Nanobody design against a Clostridiaceae flavodoxin

The target is a flavodoxin from Clostridiaceae: MKKISIIYSSQSGNVEVLANEIYEGAKEAGADVTIKLVHEASKEDVLSADALAFGSPSKNNNNIDQEDLAPFLKQFELTLNENKPVVLFGSYGWDNGEFMEKFKDLMNDYSFKVIGDIAVNEAPSKEELKKSRELGKLLAK

The starting binder is a nanobody (VHH): QVQLQESGGGLVQAGGSLRLSCAASGSTISGSVVTWYRQAPGKQREWVATMLSVGILQYASSVEGRFTLSRDNAKNTVYLQMNSLKPEDTAVYYCNLYKGYDFYWGQGTQVTVSS

The two are predicted to dock like this:
């Protein structure tokens, strides 16, 4: 059974529903899925997983959450990640989703393989929610 | 048809407590995402707290430590226990349910905290 960890930061209610859909998609596809706030996640949640989803809202200067998520991810800068598959998700207000390109670059720099992503403006549309579910299924394949 | 009914609002002195209820019909609270928002007069709607379908609880920093979410699946109801209330908590509180790619809203319940 494929082990998937979903780890996210959120402060507005929007990233949560994306995380929930990715969880449901991966679970529907038969994976062993955990979902945690980044504040509650551990290094082992990443290292023991076969595939990952990381989520963040856009923050100051069009970045991911710098208070909790970025420091958490920095723990894996020098680990052997061997292009472990990851999906990235998040929400933004006014920056047109530019934070997601930085997020992808960060994960690639840490030798994770970004296999999909979604960035939504404020509340996700029905189509964006369905795409999030499909990203969960993709992780589980 | 999914319907949400908020209740439990009212007038309370600062430092007091209220428990809001969001009762659902036409869909189960289990397996859904339930979110509380609030809106004070002349202000934008503000996120308060969210319960994920798996039971993870998140709170806005302005209410963390004072507000607590809980769920009673048998009554198909989510509760927001609000303690140590402050005048700035005065607002109409709205319950939102997300399930099956759709969002549903209650009509809101007024909370007024007097100094």
């Amino acid at each position: 059974m494929k082990k998937i960890s979903i780890i996210y930061s959120s402060q507005s209610g929007n990233v949560e529903v994306l995380a929930n859909e990715i969880y449901e998609g991966a679970k529907e596809a038969g994976a062993d899925v955990t979902i945690k706030l980044v504040h509650e996640a551990s290094k082992e949640d990443v290292l023991s997983a076969d595939a990952l989803a990381f989520g963040s809202p856009s923050k100051n200067n069009n970045n991911i959450d710098q208070e909790d998520l970025a420091p958490f991810l920095k723990q894996f800068e020098l680990t052997l990640n061997e292009n472990k598959p990851v999906v990235l998700f998040g929400s933004y207000g006014w920056d047109n989703g530019e934070f997601m390109e930085k997020f992808k670059d960060l994960m690639n720099d840490y030798s994770f393989k970004v296999i999909g992503d979604i960035a939504v403006n404020e509340a996700p549309s029905k189509e964006e929610l369905k795409k999030s579910r499909e990203l969960g299924k993709l992780l589980a394949k | 048809q999914v319907q949400l009914q908020e209740s439990g609002g009212g007038l309370v002195q600062a430092g007091g407590s209220l428990r809001l209820s969001c009762a659902a019909s036409g869909s189960t609270i289990s397996g859904s995402v339930v979110t509380w928002y609030r809106q004070a007069p002349g202000k934008q709607r503000e996120w308060v707290a969210t319960m994920l379908s798996v039971g993870i609880l998140q709170y806005a920093s302005s209410v963390e430590g004072r507000f607590t979410l809980s769920r009673d699946n048998a009554k198909n109801t989510v509760y927001l226990q609000m303690n140590s209330l402050k005048p700035e908590d005065t607002a109409v509180y709205y319950c939102n349910l997300y399930k099956g790619y759709d969002f549903y809203w209650g009509q809101g319940t007024q909370v007024t905290v007097s100094s």

The site spans the target's helical residues E16, V17, N20, E21, Y23, E24, K126, L129, K130 and R133, strand residues Y8, I35 and L37, and loop residues S10 to G13 and P124. The binder's CDR2 lies over the part around target Y8, E16, N20 and L37, while CDR3 covers target V17, E21 and the helix carrying L129. Binder V33 in CDR1 rests on target V17 and N20, and framework W47 meets target Q11 to G13. Numbering is sequential along each chain and follows no antibody scheme.

None of these binders has been made or assayed, so all structures and effects on binding are predictions. Each step applies a pair of swaps to the running best and is compared with it.

Step 1 makes G31R in CDR1 and Q58S in CDR2. The pair is favored by the calculation and becomes the running best. Binder G31 has no lasting contact, whereas R31 forms a salt bridge with target E24. Binder Q58 hydrogen bonds to target Y8 and lies against E16 and L37; the shorter serine hydrogen bonds to E16 and stays against L37. Either new interaction with an acidic side chain could account for the gain.

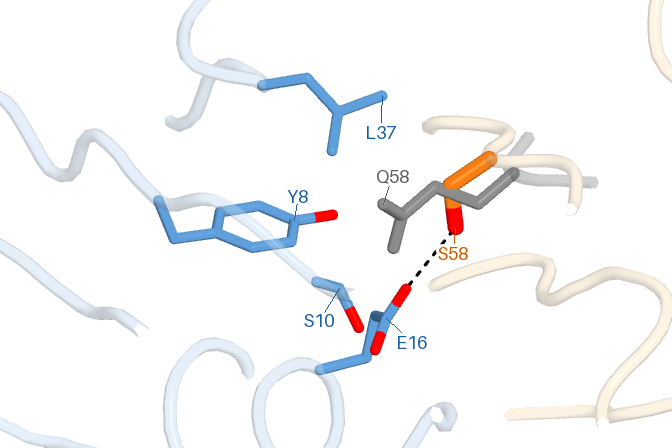
Binder Q58S, with the old side chain in gray, the new one in orange, and target Y8, S10, E16 and L37 in blue. In every panel, a dashed line is a polar contact in that particular model; the text counts only contacts that most of the models share.

Step 2, V33G in CDR1 with L52M in CDR2, comes out behind in the prediction. Glycine has no side chain to replace the valine's contact with target V17 and N20. Methionine still meets target Y8 and E16 but trades I35 for A19 and N20, and binder S53 loses its backbone hydrogen bond to target N20. Both swaps may unsettle the fit around that asparagine.

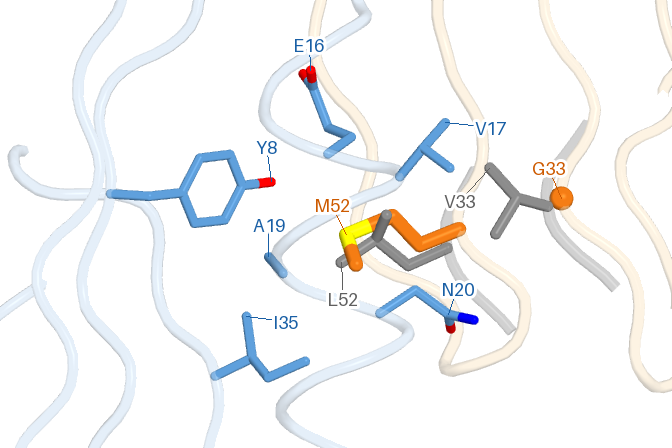
Binder L52M and V33G with target Y8, E16, V17, A19, N20 and I35.

Step 3 combines L57Q in CDR2 with Y98W in CDR3 and is predicted to weaken binding greatly. Binder position 57 only grazes target L37 with either side chain. Binder Y98 lies against target V17, E21 and L129 and hydrogen bonds to E21; tryptophan reaches target P124 but gives up E21. Although binder Y37 gains a hydrogen bond to the backbone of target S12, binder V33, L52 and Y101 all lose contacts, suggesting that the larger ring shifts the interface.

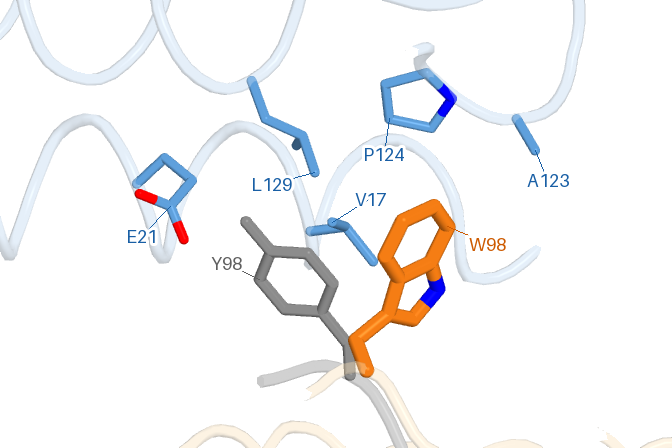
Binder Y98W with target V17, E21, A123, P124 and L129.

Step 4 makes Y98N and Y101S, both in CDR3, and is strongly disfavored by the calculation. In the running best, these tyrosines together cover target V17, E21, K126, L129 and K130. The variant cannot be placed reliably, so its contacts are unknown, but small polar side chains would probably leave much of that surface uncovered.

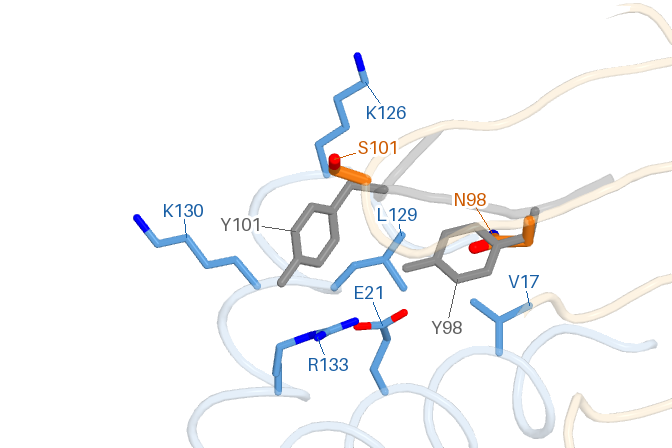
Binder Y98N and Y101S with target V17, E21, K126, L129, K130 and R133.

Step 5 tries Y98I and Y101W, which come out behind in the prediction. Isoleucine retains only target V17, while tryptophan keeps target K126, L129 and K130 and supplies its own hydrogen bond to E21. Binder V33 and F103 lose target V17, and binder L52 exchanges target Y8 for N20. The relocated hydrogen bond apparently does not make up for the lost packing.

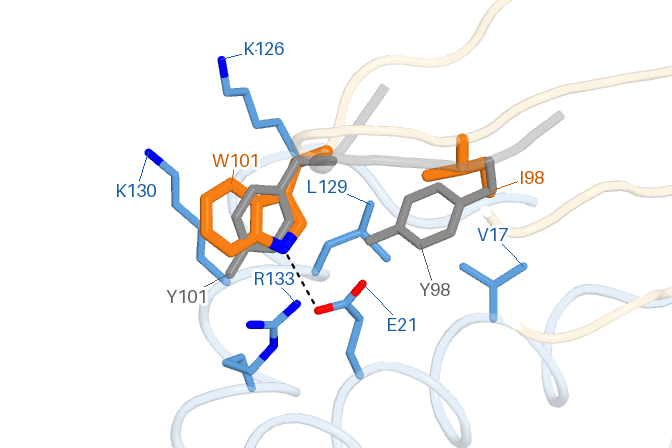
Binder Y98I and Y101W beside target V17, E21, K126, L129, K130 and R133.

Step 6, Y101R with D102S in CDR3, is predicted to weaken binding by a wide margin. Of the tyrosine's partners, arginine keeps only target L129, and it brings a positive charge close to target R133. Serine cannot replace the salt bridge from binder D102 to target K126, and binder V33 loses target V17. Both swaps make the loop more positive, which likely suits this basic helix poorly.

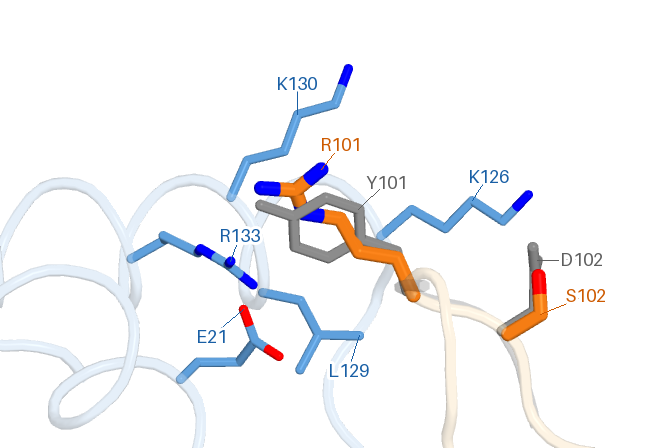
Binder Y101R and D102S with target E21, K126, L129, K130 and R133.

Step 7 pairs T50S in CDR2 with Y98K and comes out far behind in the prediction. The running best has binder T50 against target E16 and binder Y98 against target V17, E21 and L129. No dependable arrangement emerges for the variant. Lysine could in principle pair with target E21, but it lacks the broad ring that covers the nonpolar residues nearby.

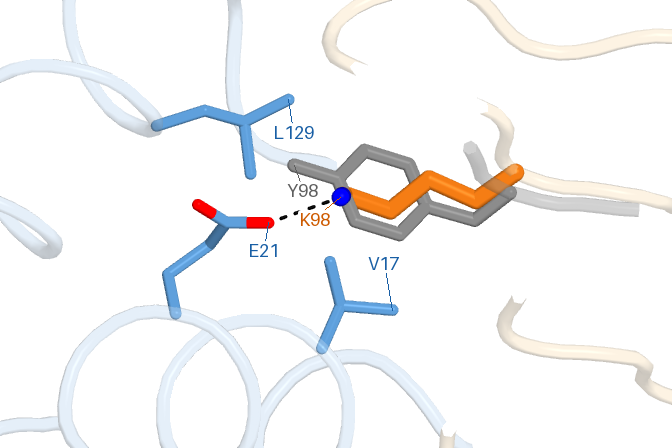
Binder Y98K with target V17, E21 and L129.

Step 8 makes S53T and L57I in CDR2. The pair is predicted to strengthen binding, and both swaps carry forward. Threonine preserves the serine's hydrogen bonds to target N20 and E24, including the backbone bond to N20, and with its extra methyl group it also nestles against N20. Binder position 57 still only brushes target L37. The contacts point to S53T, though neither swap is tested alone.

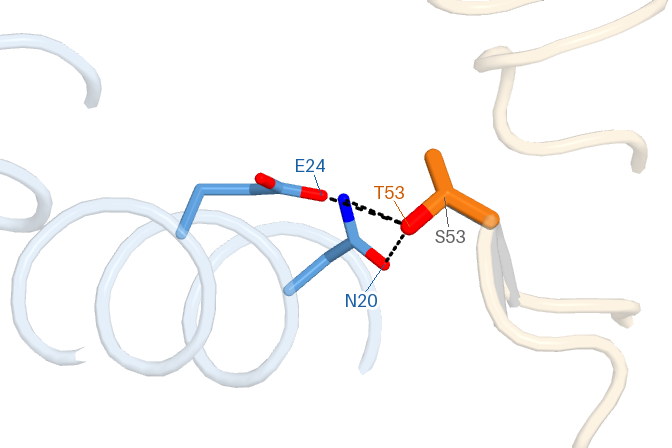
Binder S53T with target N20 and E24.

Step 9, R31S in CDR1 with I56V in CDR2, comes out ahead in the prediction and becomes the running best. By now binder R31 makes only marginal contact with target E24, so little seems lost with a serine that has no steady partner. Binder I56 at this stage rests on target I35, while valine meets both I35 and L37. The smaller branched side chain may sit better on this strand.

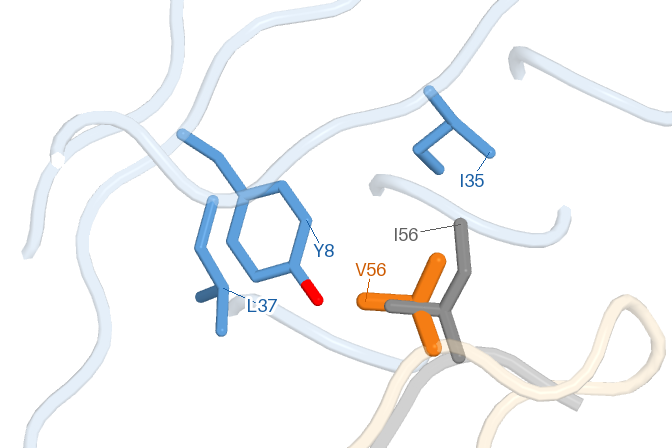
Binder I56V with target Y8, I35 and L37.

Step 10 introduces L52K and D102V, and the calculation disfavors them. Lysine turns the leucine's packing against target Y8 and E16 into a hydrogen bond and a salt bridge, respectively, and binder W47 gains contact with E16. However, valine forfeits the salt bridge to target K126, and binder V56 loses target L37. Those losses, or the cost of partly burying a charge, may outweigh the new bonds.

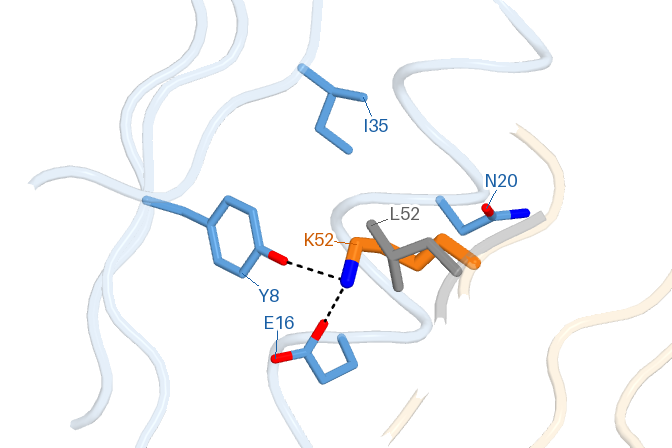
Binder L52K with target Y8, E16, N20 and I35.

Step 11, V54A with S58G in CDR2, comes out about level in the prediction, and the running best stays. Alanine touches target Y23 as valine does. Glycine drops the serine's hydrogen bond to target E16 and most of its contact with L37. Unless the swaps offset each other, neither that bond nor the valine's extra bulk appears essential.

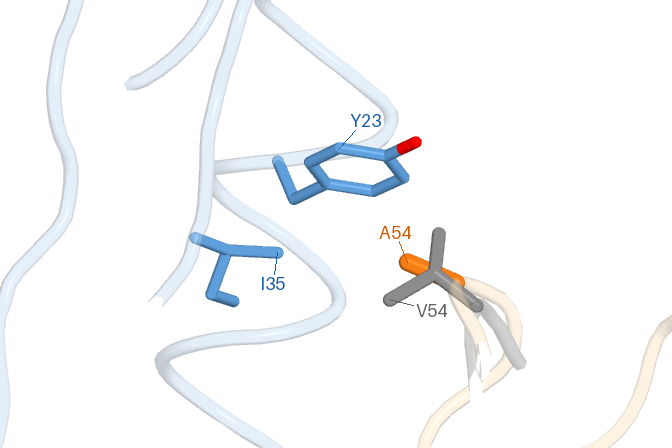
Binder V54A with target Y23 and I35.

Step 12 makes V56K and S58L, which are predicted to weaken binding sharply. Lysine keeps target I35 and finds a salt bridge with target E40, but leaves L37. Leucine touches target L37 without the serine's hydrogen bond to E16, and binder L52 loses target Y8. The longer side chains may crowd this part of CDR2 against the target.

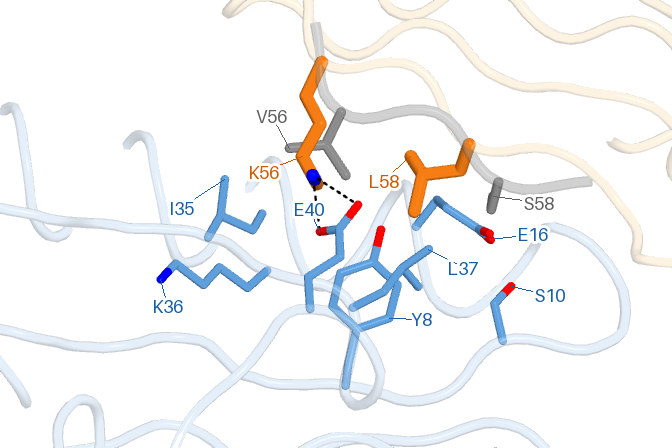
Binder V56K and S58L among target residues including Y8, E16, I35, L37 and E40.

Step 13, Y98F with Y101E, is heavily disfavored by the calculation. Phenylalanine keeps the packing against target V17, E21 and L129 but has no hydroxyl to bond with E21. Glutamate retains only target K130, giving up E21, K126 and L129, and forms no salt bridge with the lysines. The missing hydroxyl and the missing ring could each contribute.

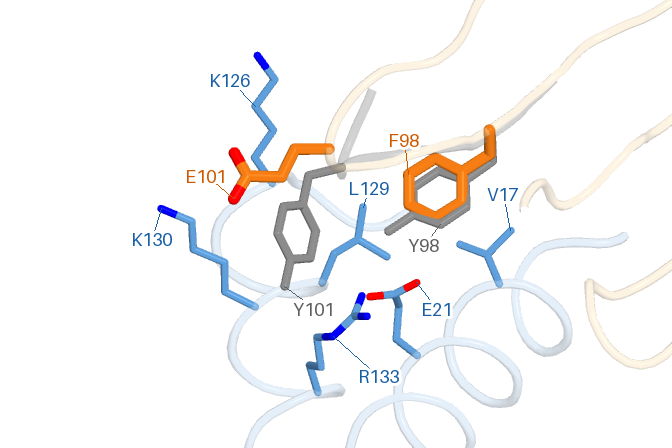
Binder Y98F and Y101E with target V17, E21, K126, L129, K130 and R133.

Step 14 tries T50H and Y101D and falls far behind in the prediction. The variant has no trustworthy placement, so contacts cannot explain the result. Histidine may be too bulky where binder T50 meets target E16, and aspartate is probably too short to span target E21, K126, L129 and K130 as tyrosine does.

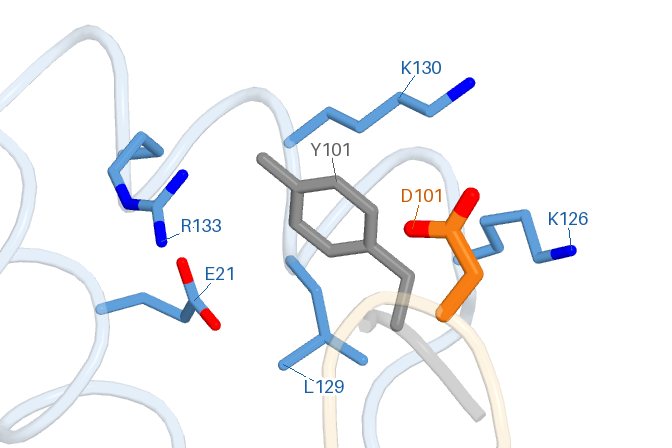
Binder Y101D, overlaid on the earlier design's pose, with target E21, K126, L129, K130 and R133.

Step 15 combines L52V and S58I, for a large predicted weakening of binding. Binder L52 reaches target Y8, E16, N20 and I35, whereas valine reaches only E16. Isoleucine lies against target E16 and L37 but cannot make the serine's hydrogen bond, and binder V56 loses target I35. Nonpolar character alone seems insufficient here without the matching length and shape.

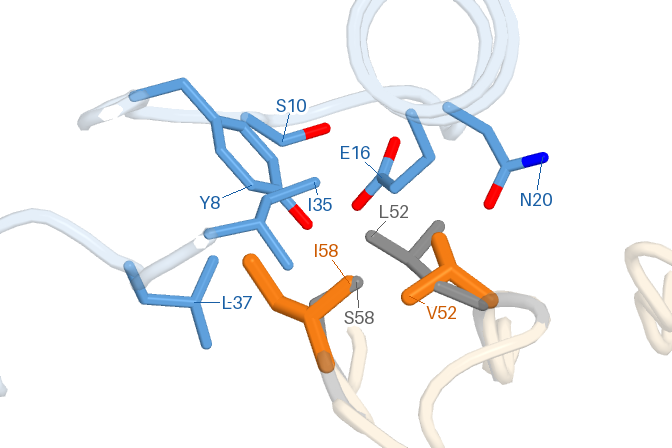
Binder L52V and S58I with target Y8, S10, E16, N20, I35 and L37.

Step 16, S58Q with Y101F, is disfavored by the calculation. The restored glutamine stays on target L37 but hydrogen bonds to the backbone of target S10 in place of E16. Phenylalanine keeps all the tyrosine's packing partners and adds target R133. With so much retained, the contacts give no clear reason for the decline.

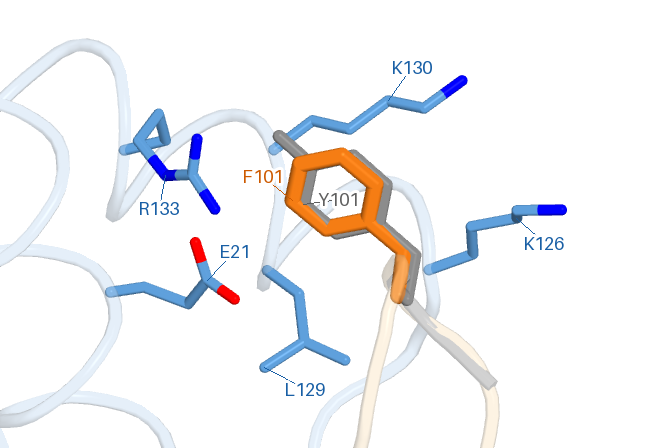
Binder Y101F with target E21, K126, L129, K130 and R133.

Step 17 makes Y101W and F103D in CDR3 and comes out behind in the prediction. Tryptophan covers the same target residues as tyrosine, plus R133. Binder F103 sits against target V17 and L129, while aspartate finds no stable contact. Uncovering that nonpolar patch is the more apparent cost, although the tryptophan may share responsibility.

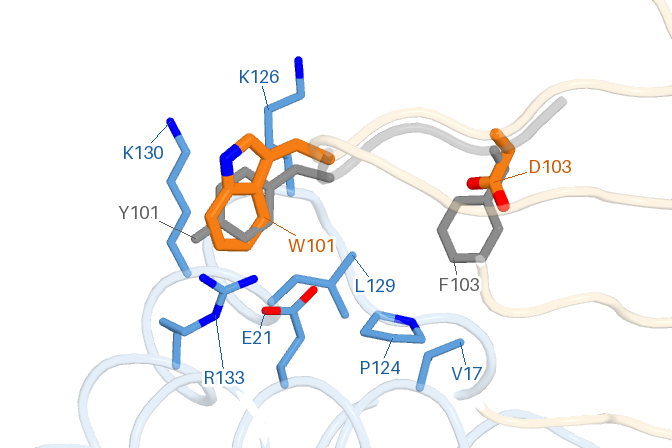
Binder Y101W and F103D among target residues including V17, E21, K126, L129 and R133.

Step 18, Y98R with Y101T, is predicted to weaken binding substantially. Arginine retains only target V17 and forms no salt bridge with E21. Threonine stays against target K126, L129 and K130 but also leaves E21. The disturbance appears to spread: binder D102 loses its salt bridge to target K126, binder F103 leaves target V17, and binder T53 loses its packing against target N20.

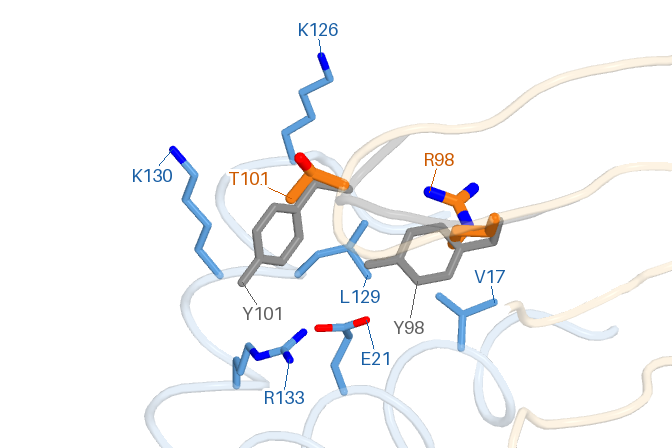
Binder Y98R and Y101T with target V17, E21, K126, L129, K130 and R133.

The overall best is the design from step 9, which differs from the start by G31S, S53T, I56V, L57I and Q58S. It comes out far ahead of the starting nanobody in the prediction, and its interface is modelled with confidence.

Its sequence is: QVQLQESGGGLVQAGGSLRLSCAASGSTISSSVVTWYRQAPGKQREWVATMLTVGVISYASSVEGRFTLSRDNAKNTVYLQMNSLKPEDTAVYYCNLYKGYDFYWGQGTQVTVSS

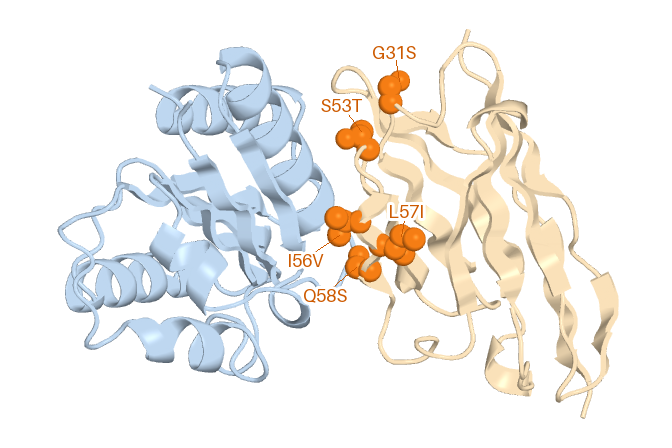
The whole final complex, with the target in pale blue, the binder in pale orange, and side chains that differ from the start as orange spheres.

Because every swap comes paired with another, the preferences at single positions are inferences. In CDR3, the predictions favor aromatic cover over target V17 and L129, provided by binder Y98, Y101 and F103, with Y98 also hydrogen bonding to target E21 and binder D102 pairing with target K126. Every variant replacing one of these binder residues falls behind. Those that keep a ring at binder position 101 lose less than those with a small or charged residue there.

In CDR2, the predictions favor a close fit of modest side chains: T50 against target E16, L52 spanning target Y8, E16, N20 and I35, T53 bonding to target N20 and E24, and V56 on target I35 and L37. Binder position 58 does best when small, as serine or glycine, and position 54 appears to accept valine or alanine against target Y23. Binder V33 and W47 complete the interface, though W47 is never varied, and positions 31 and 57 have little direct role in the final model.

The predictions argue against removing the CDR3 rings, stripping the side chain from binder V33, shortening binder L52, enlarging position 58, or making CDR3 more positive beside the target's basic helix. They also discourage trading a well-fitted nonpolar side chain for a charged one, even where the model shows a new salt bridge.